# Redesigning a minibinder for an Aquabacterium DUF642 protein

Target, a DUF642 domain-containing protein from Aquabacterium sp.: MKFRALLLAALLGSTAAQAATELVTNGSFETSSVASGSFASVSSLAGWTIAGKKSTVELRNDLVGAAESGAVFAELDSSKNTTISQRLNTVVGETYTLSFWYASRPGVLGNSLGLQWLVGSESGTVDTYSGTLAKQVINATADNIWVNFTTSFVATSTSTALSFAGLGKSDGLGTSLDNISVTQTSVPEPTSISMLLAGLVAMGLMSRRKPR

Starting binder, 74 residues: MEEIEKLLNEEFLEFLMKNGYAPDIFIRILVKFLSEEEMEKIVEKLIKEIKSEKYKNFAKFILFEFKKFKKYEE

Co-folded model of the target and the binder:
Amino acid sequence: MKFRALLLAALLGSTAAQAATELVTNGSFETSSVASGSFASVSSLAGWTIAGKKSTVELRNDLVGAAESGAVFAELDSSKNTTISQRLNTVVGETYTLSFWYASRPGVLGNSLGLQWLVGSESGTVDTYSGTLAKQVINATADNIWVNFTTSFVATSTSTALSFAGLGKSDGLGTSLDNISVTQTSVPEPTSISMLLAGLVAMGLMSRRKPR
Amino acid sequence: MEEIEKLLNEEFLEFLMKNGYAPDIFIRILVKFLSEEEMEKIVEKLIKEIKSEKYKNFAKFILFEFKKFKKYEE
């Protein structure tokens, strides 16, 4: 084994990823008791505030699709008023990663789908369709096809808002959501950089004759 | 109403479950012909006849979705 390969392996082996603290309460919706093959329409959801007049969240377990994580997933009714939100305890100036999974409801036209996400001052949409796709079934299977979305943000407050809202045609159908996570983004430690530099110096000393 | 009761049996529920978006299309058709009360009666009778808990739960889901589509009828 070449000395450089051994040093790189040693440096990579000494770079310990910090255990990430999950900031999202009930991001997988598993605190809800929904039997396999069943559903619930809830007006309260542990860890989340449900906003909107008479708004509910549809929870499913192995019914019109399987969850991405655990047994239960959520569908936000496509209504401009149905939003789930919570506050995250963040450290100002620290960088975090938002990750969540979404799925087009099986058999639903593109214009009935869509999900708006917001974290702090960042926002965007997923599962939105226009033109021809708005008039087509997006997921023609009998199961969920989960897609991961990730983004990074820098906290500007010690209390960071996190929210999801259903988009699309107001027809009671929408995009499904599961496995929502916010954790601090890992960055290389200065010690890891120092060990890499020390390894390069050591390789220079070991190769006192310059390579050809 | 009786014809719809005959149609909604365990075999048809299995067909709907296995065929992607077939439940939503079927429910949207039913919304045009049935009241919410008529659909409730049909599902109540169906649940009493079904042996499988899986298909009972699916029948309840169909009623739930029917009520949603009825509310948003266009």
């Amino acid at each position: 084994m070449k000395f450089r390969a051994l040093l790189l392996a040693a440096l990579l082996g000494s770079t310990a990823a910090q255990a990430a603290t999950e900031l999202v309460t009930n991001g997988s919706f598993e605190t809800s008791s929904v039997a396999s093959g069943s559903f619930a329409s809830v007006s309260s959801l542990a860890g989340w505030t449900i906003a909107g007049k008479k708004s509910t969240v549809e929870l499913r377990n192995d019914l019109v699709g399987a969850a991405e994580s655990g047994a239960v997933f959520a569908e936000l009714d496509s209504s401009k008023n149905t939003t789930i939100s919570q506050r995250l305890n963040t450290v100002v100036g620290e960088t975090y990663t938002l990750s969540f999974w979404y799925a087009s409801r099986p058999g639903v036209l593109g214009n009935s789908l869509g999900l708006q996400w917001l974290v702090g001052s960042e926002s965007g949409t997923v599962d939105t369709y226009s033109g021809t796709l708005a008039k087509q079934v997006i997921n023609a299977t009998a199961d969920n096809i989960w897609v991961n979305f990730t983004t990074s943000f820098v906290a500007t407050s010690t209390s960071t808002a996190l929210s999801f809202a259903g988009l699309g045609k107001s027809d009671g159908l929408g995009t499904s959501l599961d496995n929502i996570s916010v954790t601090q983004t890992s960055v290389p430690e200065p010690t890891s950089i120092s060990m890499l530099l020390a390894g390069l110096v050591a390789m220079g000393l070991m190769s006192r004759r310059k390579p050809r | 109403m009786e014809e719809i009761e005959k149609l909604l049996n365990e075999e048809f529920l299995e067909f709907l479950m296995k065929n992607g978006y077939a439940p939503d299309i079927f429910i949207r058709i039913l919304v045009k012909f049935l009241s919410e009360e008529e659909m409730e009666k049909i599902v109540e009778k169906l649940i009493k006849e079904i042996k499988s808990e899986k298909y009972k739960n699916f029948a309840k889901f169909i009623l739930f979705e029917f009520k949603k589509f009825k509310k948003y009828e266009e």

The target site combines a hydrophobic patch (Phe39, Leu63, Val64), charged side chains (Glu58, Arg105, Asp171) and loops around Gly107, Ala142 and Leu173. The binder meets it mainly through helices 3 and 5. All structures and binding outcomes here come from prediction, not experiment.

Each step changes binder residues in the baseline, the best design so far, which is initially the starting sequence.

## Helix 3 and its neighbours

The first step changes glycine 20 to threonine, aspartate 24 to phenylalanine, asparagine 57 to leucine and glutamate 65 to serine. Gly20 grazes target Thr141 and Ala142, Asn57 rests on target Ser38, and both acids pair with target Arg105. The variant is expected to be a weaker binder. It has no reliable placement, perhaps because both partners of the arginine are gone.

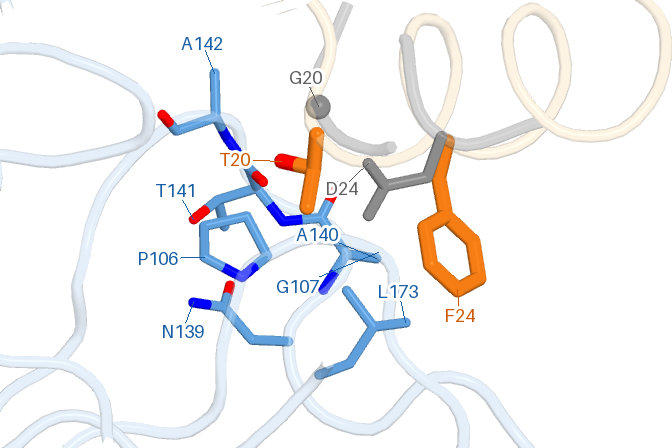
Aspartate 24 to phenylalanine and glycine 20 to threonine, overlaid on the baseline pose near target Gly107 and Ala142, with old side chains gray, new ones orange and target residues blue. Here and below, any dashes link polar atoms that lie close in one sampled model; only those that persist from model to model count as bonds in the text.

Step 2 changes methionine 17 to phenylalanine, lysine 18 to tyrosine and lysine 60 to glutamate. The first two brush target Ala142, and the third target Phe39. The set is predicted to be tolerated, leaving the baseline in place. Phe17 reaches target Gly37 and Leu63, while the other two remain marginal, suggesting an accommodating rim.

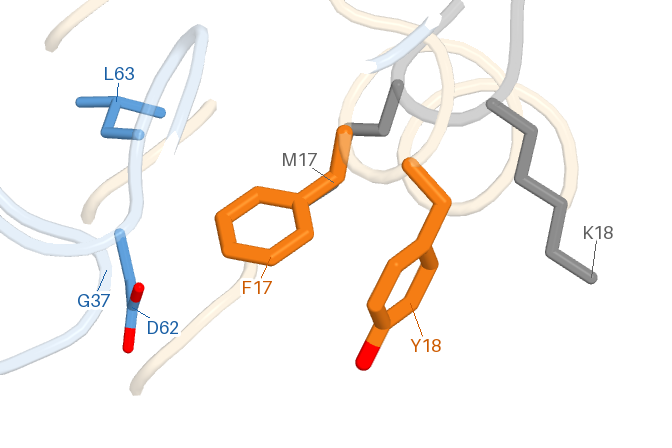
Methionine 17 to phenylalanine and lysine 18 to tyrosine, with target Gly37, Asp62 and Leu63.

Step 3 changes tyrosine 21 to leucine, arginine 28 to phenylalanine and tyrosine 72 to lysine. Tyr21 lies against target Gly107 and Ala140, Arg28 pairs with target Asp171, and Tyr72 covers target Ser170 to Gly172. This is predicted to impair binding. Docking becomes uncertain, possibly because the Asp171 loop loses both a counter-charge and a covering ring.

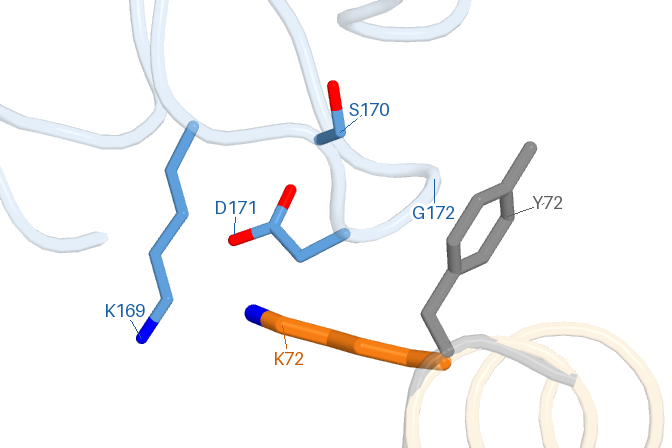
Tyrosine 72 to lysine, overlaid on the baseline pose beside target Ser170, Asp171 and Gly172.

## The face of helix 5

Step 4 changes tyrosine 21 to glutamine, lysine 60 to leucine, phenylalanine 61 to methionine and lysine 68 to tyrosine. Tyr21 meets the target's Gly107 loop and Lys60 skims its Phe39. Phe61 sits among target Phe39, Arg60, Leu63 and Val64, while Lys68 pairs with target Glu58 and hydrogen-bonds to the Gly172 backbone. The variant underperforms in silico. No dependable pose emerges, plausibly because central packing and a salt bridge are disturbed together.

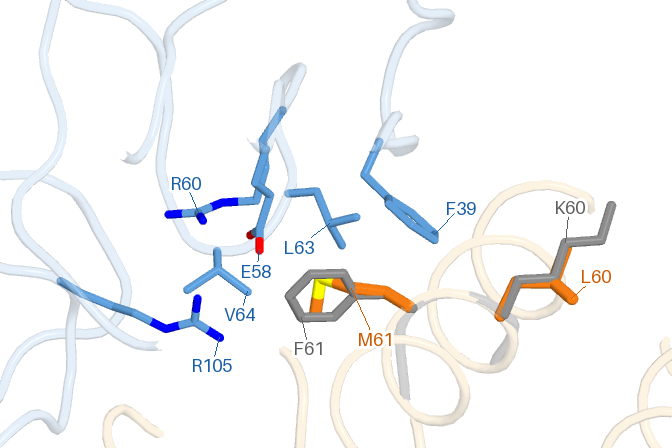
Phenylalanine 61 to methionine and lysine 60 to leucine, overlaid on the baseline pose near target Phe39, Arg60 and Leu63.

Step 5 changes methionine 17 to leucine and lysine 18 to glutamate, both barely reaching target Ala142, and phenylalanine 69 to tyrosine, against target Leu173. Predicted binding is about the same, so the baseline stays. The pose shifts and Glu18 loses contact, but Tyr69 still meets Leu173, apparently with room for its hydroxyl.

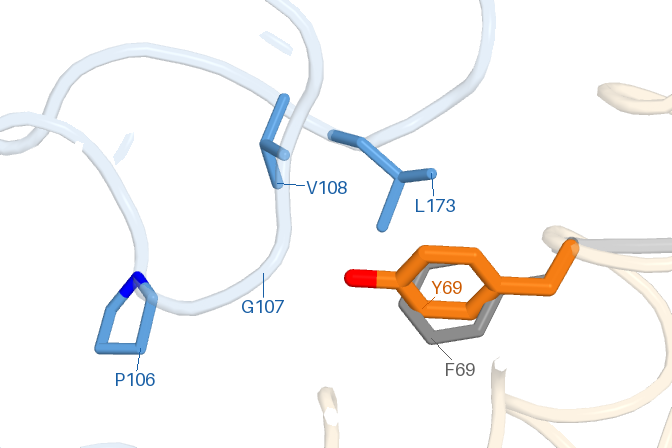
Phenylalanine 69 to tyrosine near target Val108 and Leu173, with the old binder overlaid on the new pose.

Step 6 changes phenylalanine 64 to isoleucine, glutamate 65 to isoleucine, lysine 68 to glutamate and tyrosine 72 to tryptophan. Phe64 contacts target Phe39, Ser41 and Glu58, and the others engage target Arg105, Glu58 and the Asp171 loop, respectively. By the model, this design is less likely to bind. Its position is unresolved, and repulsion between the new Glu68 and target Glu58 may contribute.

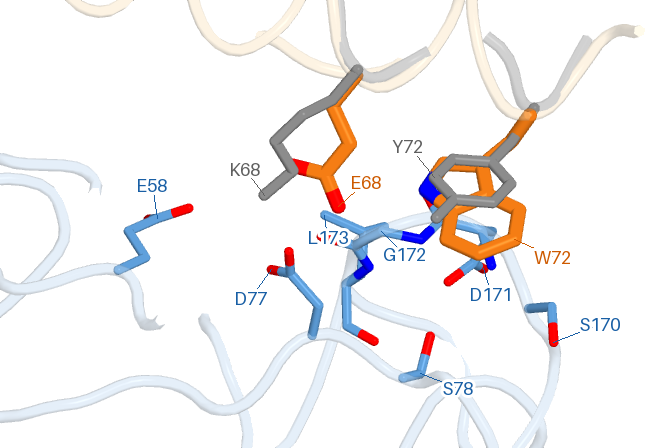
Lysine 68 to glutamate and tyrosine 72 to tryptophan, overlaid on the baseline pose near target Glu58, Asp77 and Asp171.

Step 7 changes tyrosine 21 to leucine and phenylalanine 64 to leucine, replacing the rings on target Gly107 and Phe39. The pair is predicted to be damaging. With no trustworthy pose, the cause is unclear, although leucine offers less flat surface and no polar group.

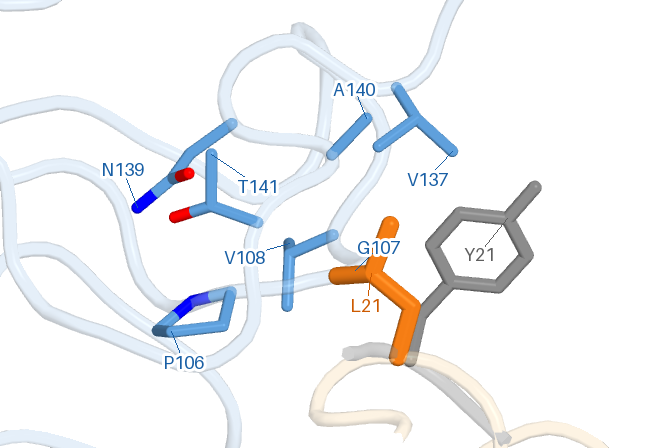
Tyrosine 21 to leucine, overlaid on the baseline pose near target Gly107, Val137 and Ala140.

Step 8 changes phenylalanine 61 to serine, in the target's hydrophobic patch, and lysine 68 to alanine, at its Glu58 salt bridge. A weaker binder is expected. The model cannot place it securely, probably because such short side chains replace neither the packing nor the charge.

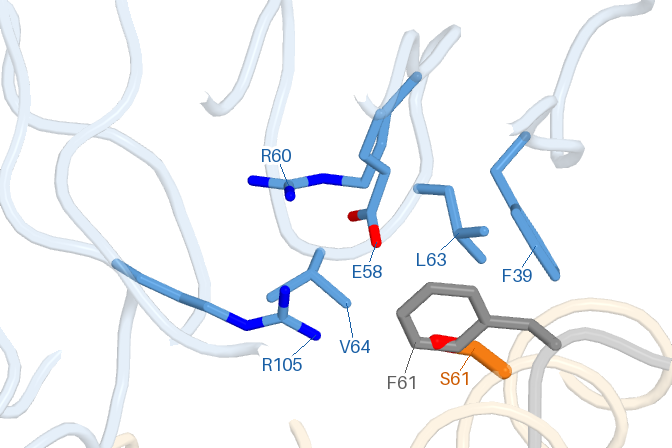
Phenylalanine 61 to serine, with target Phe39, Arg60, Leu63 and Val64.

Step 9 changes tyrosine 21 to glycine, phenylalanine 58 to leucine, phenylalanine 61 to lysine and phenylalanine 64 to tyrosine. These rings contact target Gly107, Leu63, the hydrophobic patch and Phe39, respectively. The combination is predicted to impair binding. No clear complex forms, and a lysine in a greasy site beside target Arg60 is one suspect.

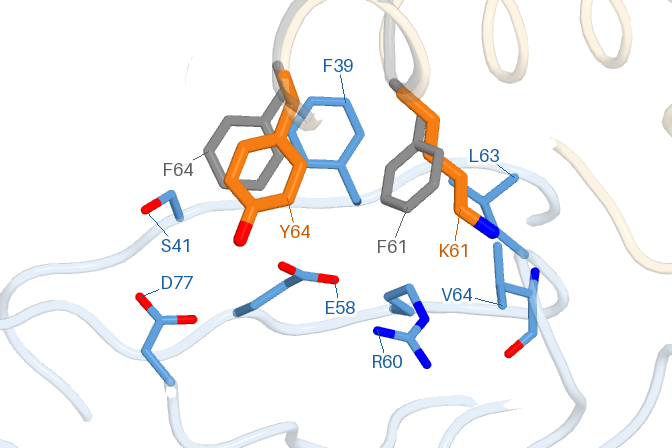
Phenylalanine 61 to lysine and phenylalanine 64 to tyrosine, overlaid on the baseline pose near target Phe39, Glu58 and Arg60.

## Around target Asp171, Glu58 and Arg105

Step 10 changes lysine 18 to alanine, tyrosine 21 to lysine and arginine 28 to leucine. The originals graze target Ala142, lean on its Gly107 and pair with its Asp171. The variant underperforms in silico. Its docking is doubtful, as in step 3, which also replaces Tyr21 and Arg28 and so cannot separate their effects.

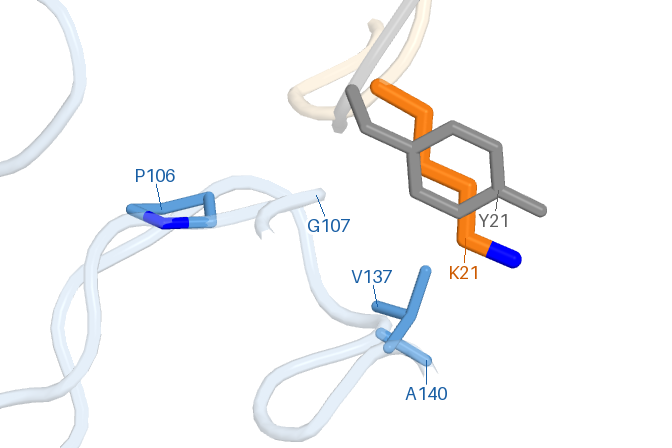
Tyrosine 21 to lysine, with target Pro106, Gly107, Val137 and Ala140.

Step 11 changes phenylalanine 64 to histidine and tyrosine 72 to glutamine, at target Phe39 and the Asp171 loop. Both are predicted to be tolerated, with no real gain, and the baseline is kept. His64 still touches Phe39 and hydrogen-bonds to target Glu58, while Gln72 bonds to the Asp171 backbone. Polar contacts seem to offset lost packing.

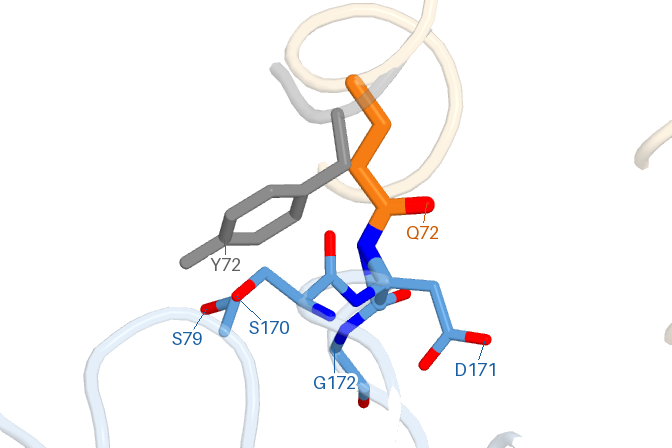
Tyrosine 72 to glutamine, with target Ser79, Ser170, Asp171 and Gly172.

Step 12 changes methionine 17 to leucine, aspartate 24 to asparagine and phenylalanine 64 to tyrosine. Met17 skims target Ala142, Asp24 pairs with target Arg105, and Phe64 lies on target Phe39, Ser41 and Glu58. The result is expected to be a much stronger binder and becomes the baseline.

Tyr64 keeps the ring's packing and adds a hydrogen bond to Glu58. Asn24 trades its salt bridge for a bond to the target's Leu109 backbone, binder Pro23 settles against target Val108 and Leu173, and Leu17 stays peripheral. The new hydrogen bonds may explain the gain, but no single change can be credited.

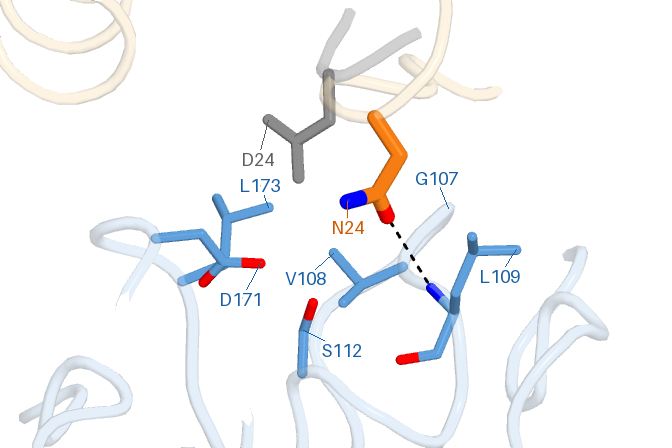
Aspartate 24 to asparagine near target Val108 and Leu109, with the old binder overlaid on the new pose.

Step 13 changes tyrosine 64 to lysine and tyrosine 72 to leucine, removing the rings at target Phe39 and Glu58 and at target Ser170 and Asp171. By the model, this variant is far less likely to bind. It lacks a credible pose. Lysine could complement Glu58, so the trouble may be Leu72 on a polar loop, or losing both rings at once.

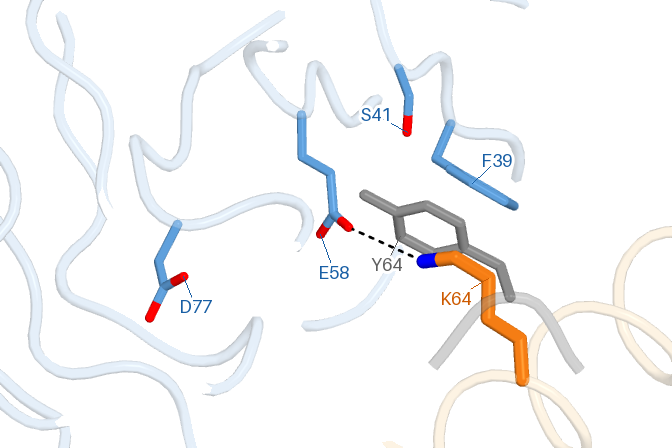
Tyrosine 64 to lysine, with target Phe39, Ser41, Glu58 and Asp77.

Step 14 changes tyrosine 21 to arginine, glutamate 65 to lysine and lysine 71 to phenylalanine. Tyr21 now only brushes target Val64 and Arg105 to Gly107, Glu65 pairs with Arg105, and Lys71 grazes target Lys54. The set is predicted to be severely damaging. No firm placement results, perhaps because new positive charges face Arg105.

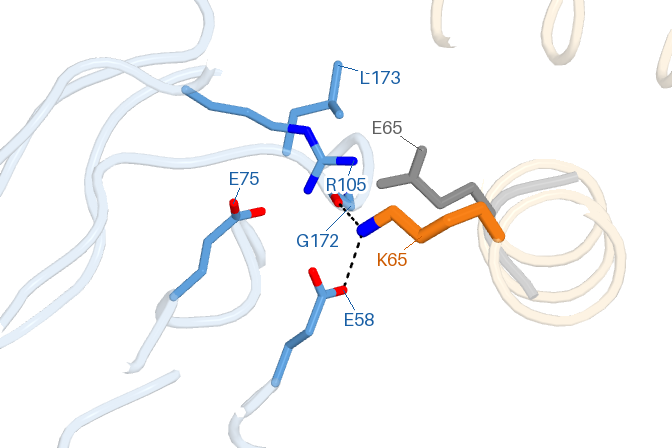
Glutamate 65 to lysine, with target Glu58, Glu75 and Arg105.

## The flanking loops and the Phe39 strand

Step 15 changes tyrosine 21 to leucine and proline 23 to alanine. Tyr21 has only glancing contacts around target Gly107, and Pro23 rests on target Val108 and Leu173. The pair is predicted to improve binding and is carried forward. Leu21 nestles against target Gly107 and Val137, while Ala23 loses contact and Asn24 releases target Leu109. Leucine may fit this loop better now, or alanine may steady the helix. Leu21 also appears in steps 3 and 7, so context seems to matter.

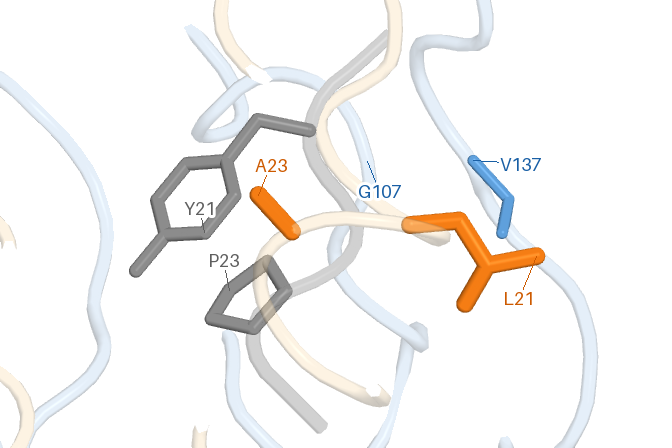
Tyrosine 21 to leucine and proline 23 to alanine near target Gly107 and Val137, with the old binder overlaid on the new pose.

Step 16 changes leucine 17 to arginine, lysine 18 to arginine, phenylalanine 58 to proline and lysine 60 to arginine. Phe58 presses on target Leu63, and the others lightly touch target Leu63, Ala142 and Phe39, respectively. A far weaker binder is expected. The complex is ill defined, and proline may both distort helix 5 and uncover Leu63.

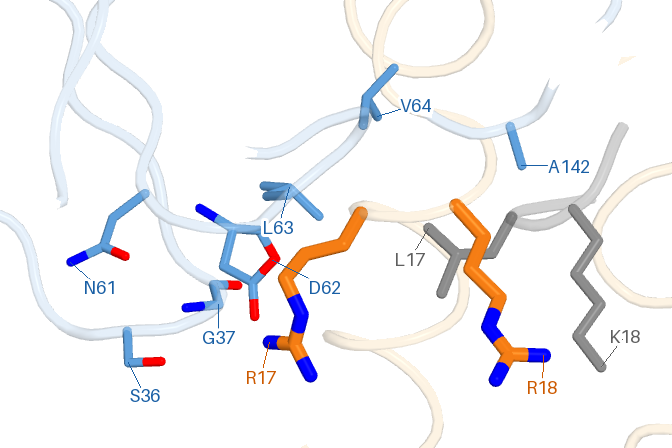
Leucine 17 to arginine and lysine 18 to arginine, overlaid on the baseline pose near target Asp62, Leu63 and Ala142.

Step 17 changes lysine 60 to glutamate, at the edge of target Phe39, and phenylalanine 69 to isoleucine, on target Leu173. The variant underperforms badly in silico. Both positions keep their contacts, and others are gained and lost elsewhere, which does not explain so large a drop.

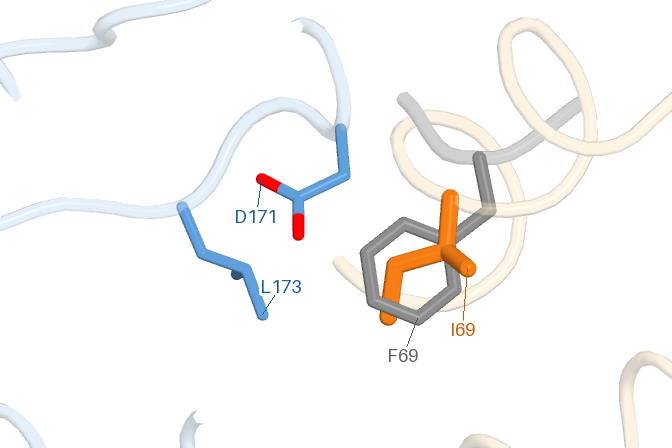
Phenylalanine 69 to isoleucine, with target Asp171 and Leu173.

Step 18 changes alanine 59 to isoleucine, lysine 60 to glutamate, tyrosine 64 to lysine and phenylalanine 69 to isoleucine. Ala59 has no steady contact, Lys60 skims target Phe39, Tyr64 bonds to target Glu58, and Phe69 meets target Leu173. The combination is predicted to be advantageous and becomes the baseline.

Lys64 lies along Phe39, hydrogen-bonds to target Ser41 and forms a salt bridge with Glu58. Glu60 and Ile69 keep the old contacts, and Ile59 makes none. Only Ile59 and Lys64 distinguish this design from step 17, so one or both account for the turnaround. The contacts point to Lys64, here accompanied by Tyr72, unlike in step 13.

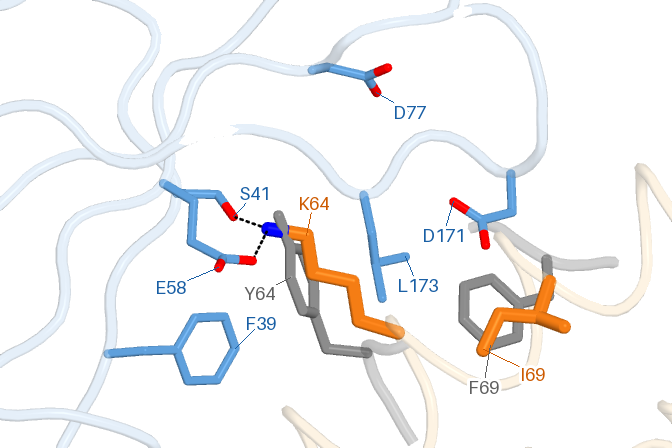
Tyrosine 64 to lysine and phenylalanine 69 to isoleucine, with target Phe39, Ser41, Glu58 and Leu173.

## What the target wants

The best design combines steps 12, 15 and 18, has a confidently modelled interface and is expected to be a much stronger binder than the start.

Final sequence: MEEIEKLLNEEFLEFLLKNGLAANIFIRILVKFLSEEEMEKIVEKLIKEIKSEKYKNFIEFILKEFKKIKKYEE

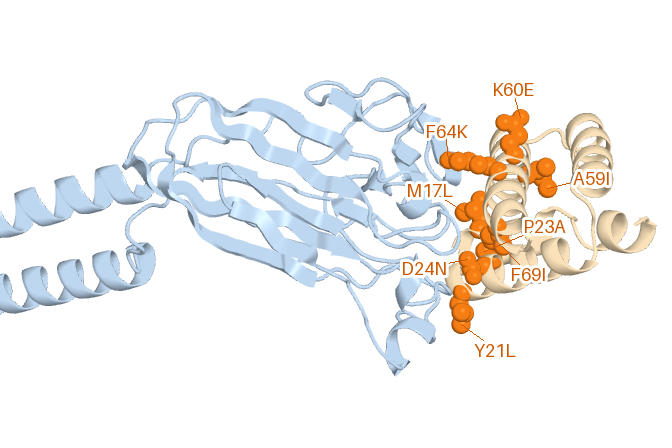
The final complex, with the target pale blue, the binder pale orange and side chains that differ from the start as orange spheres.

The predictions favor a hydrophobic centre, with binder Phe61 in the target's Phe39, Leu63 and Val64 patch, and Phe58 and Leu17 on Leu63. Position 64 suits a side chain that both packs on target Phe39 and offers Glu58 a polar partner, as tyrosine and lysine do in the right background.

Around that centre they favor complementary charges: binder Arg28 with target Asp171, Glu65 with target Arg105, and Lys68 with target Glu58 or, in the final model, Asp77. Position 72 suits tyrosine or glutamine on the target's Asp171 loop. Leu21 near target Ala140 and a hydrophobic residue at 69 on target Leu173 complete the packing.

The predictions argue against removing those charges, replacing Phe61, putting proline at 58, or using a purely aliphatic residue at 64 or 72. These warnings all come from grouped changes, and a residue that fares poorly in one combination can fare well in another.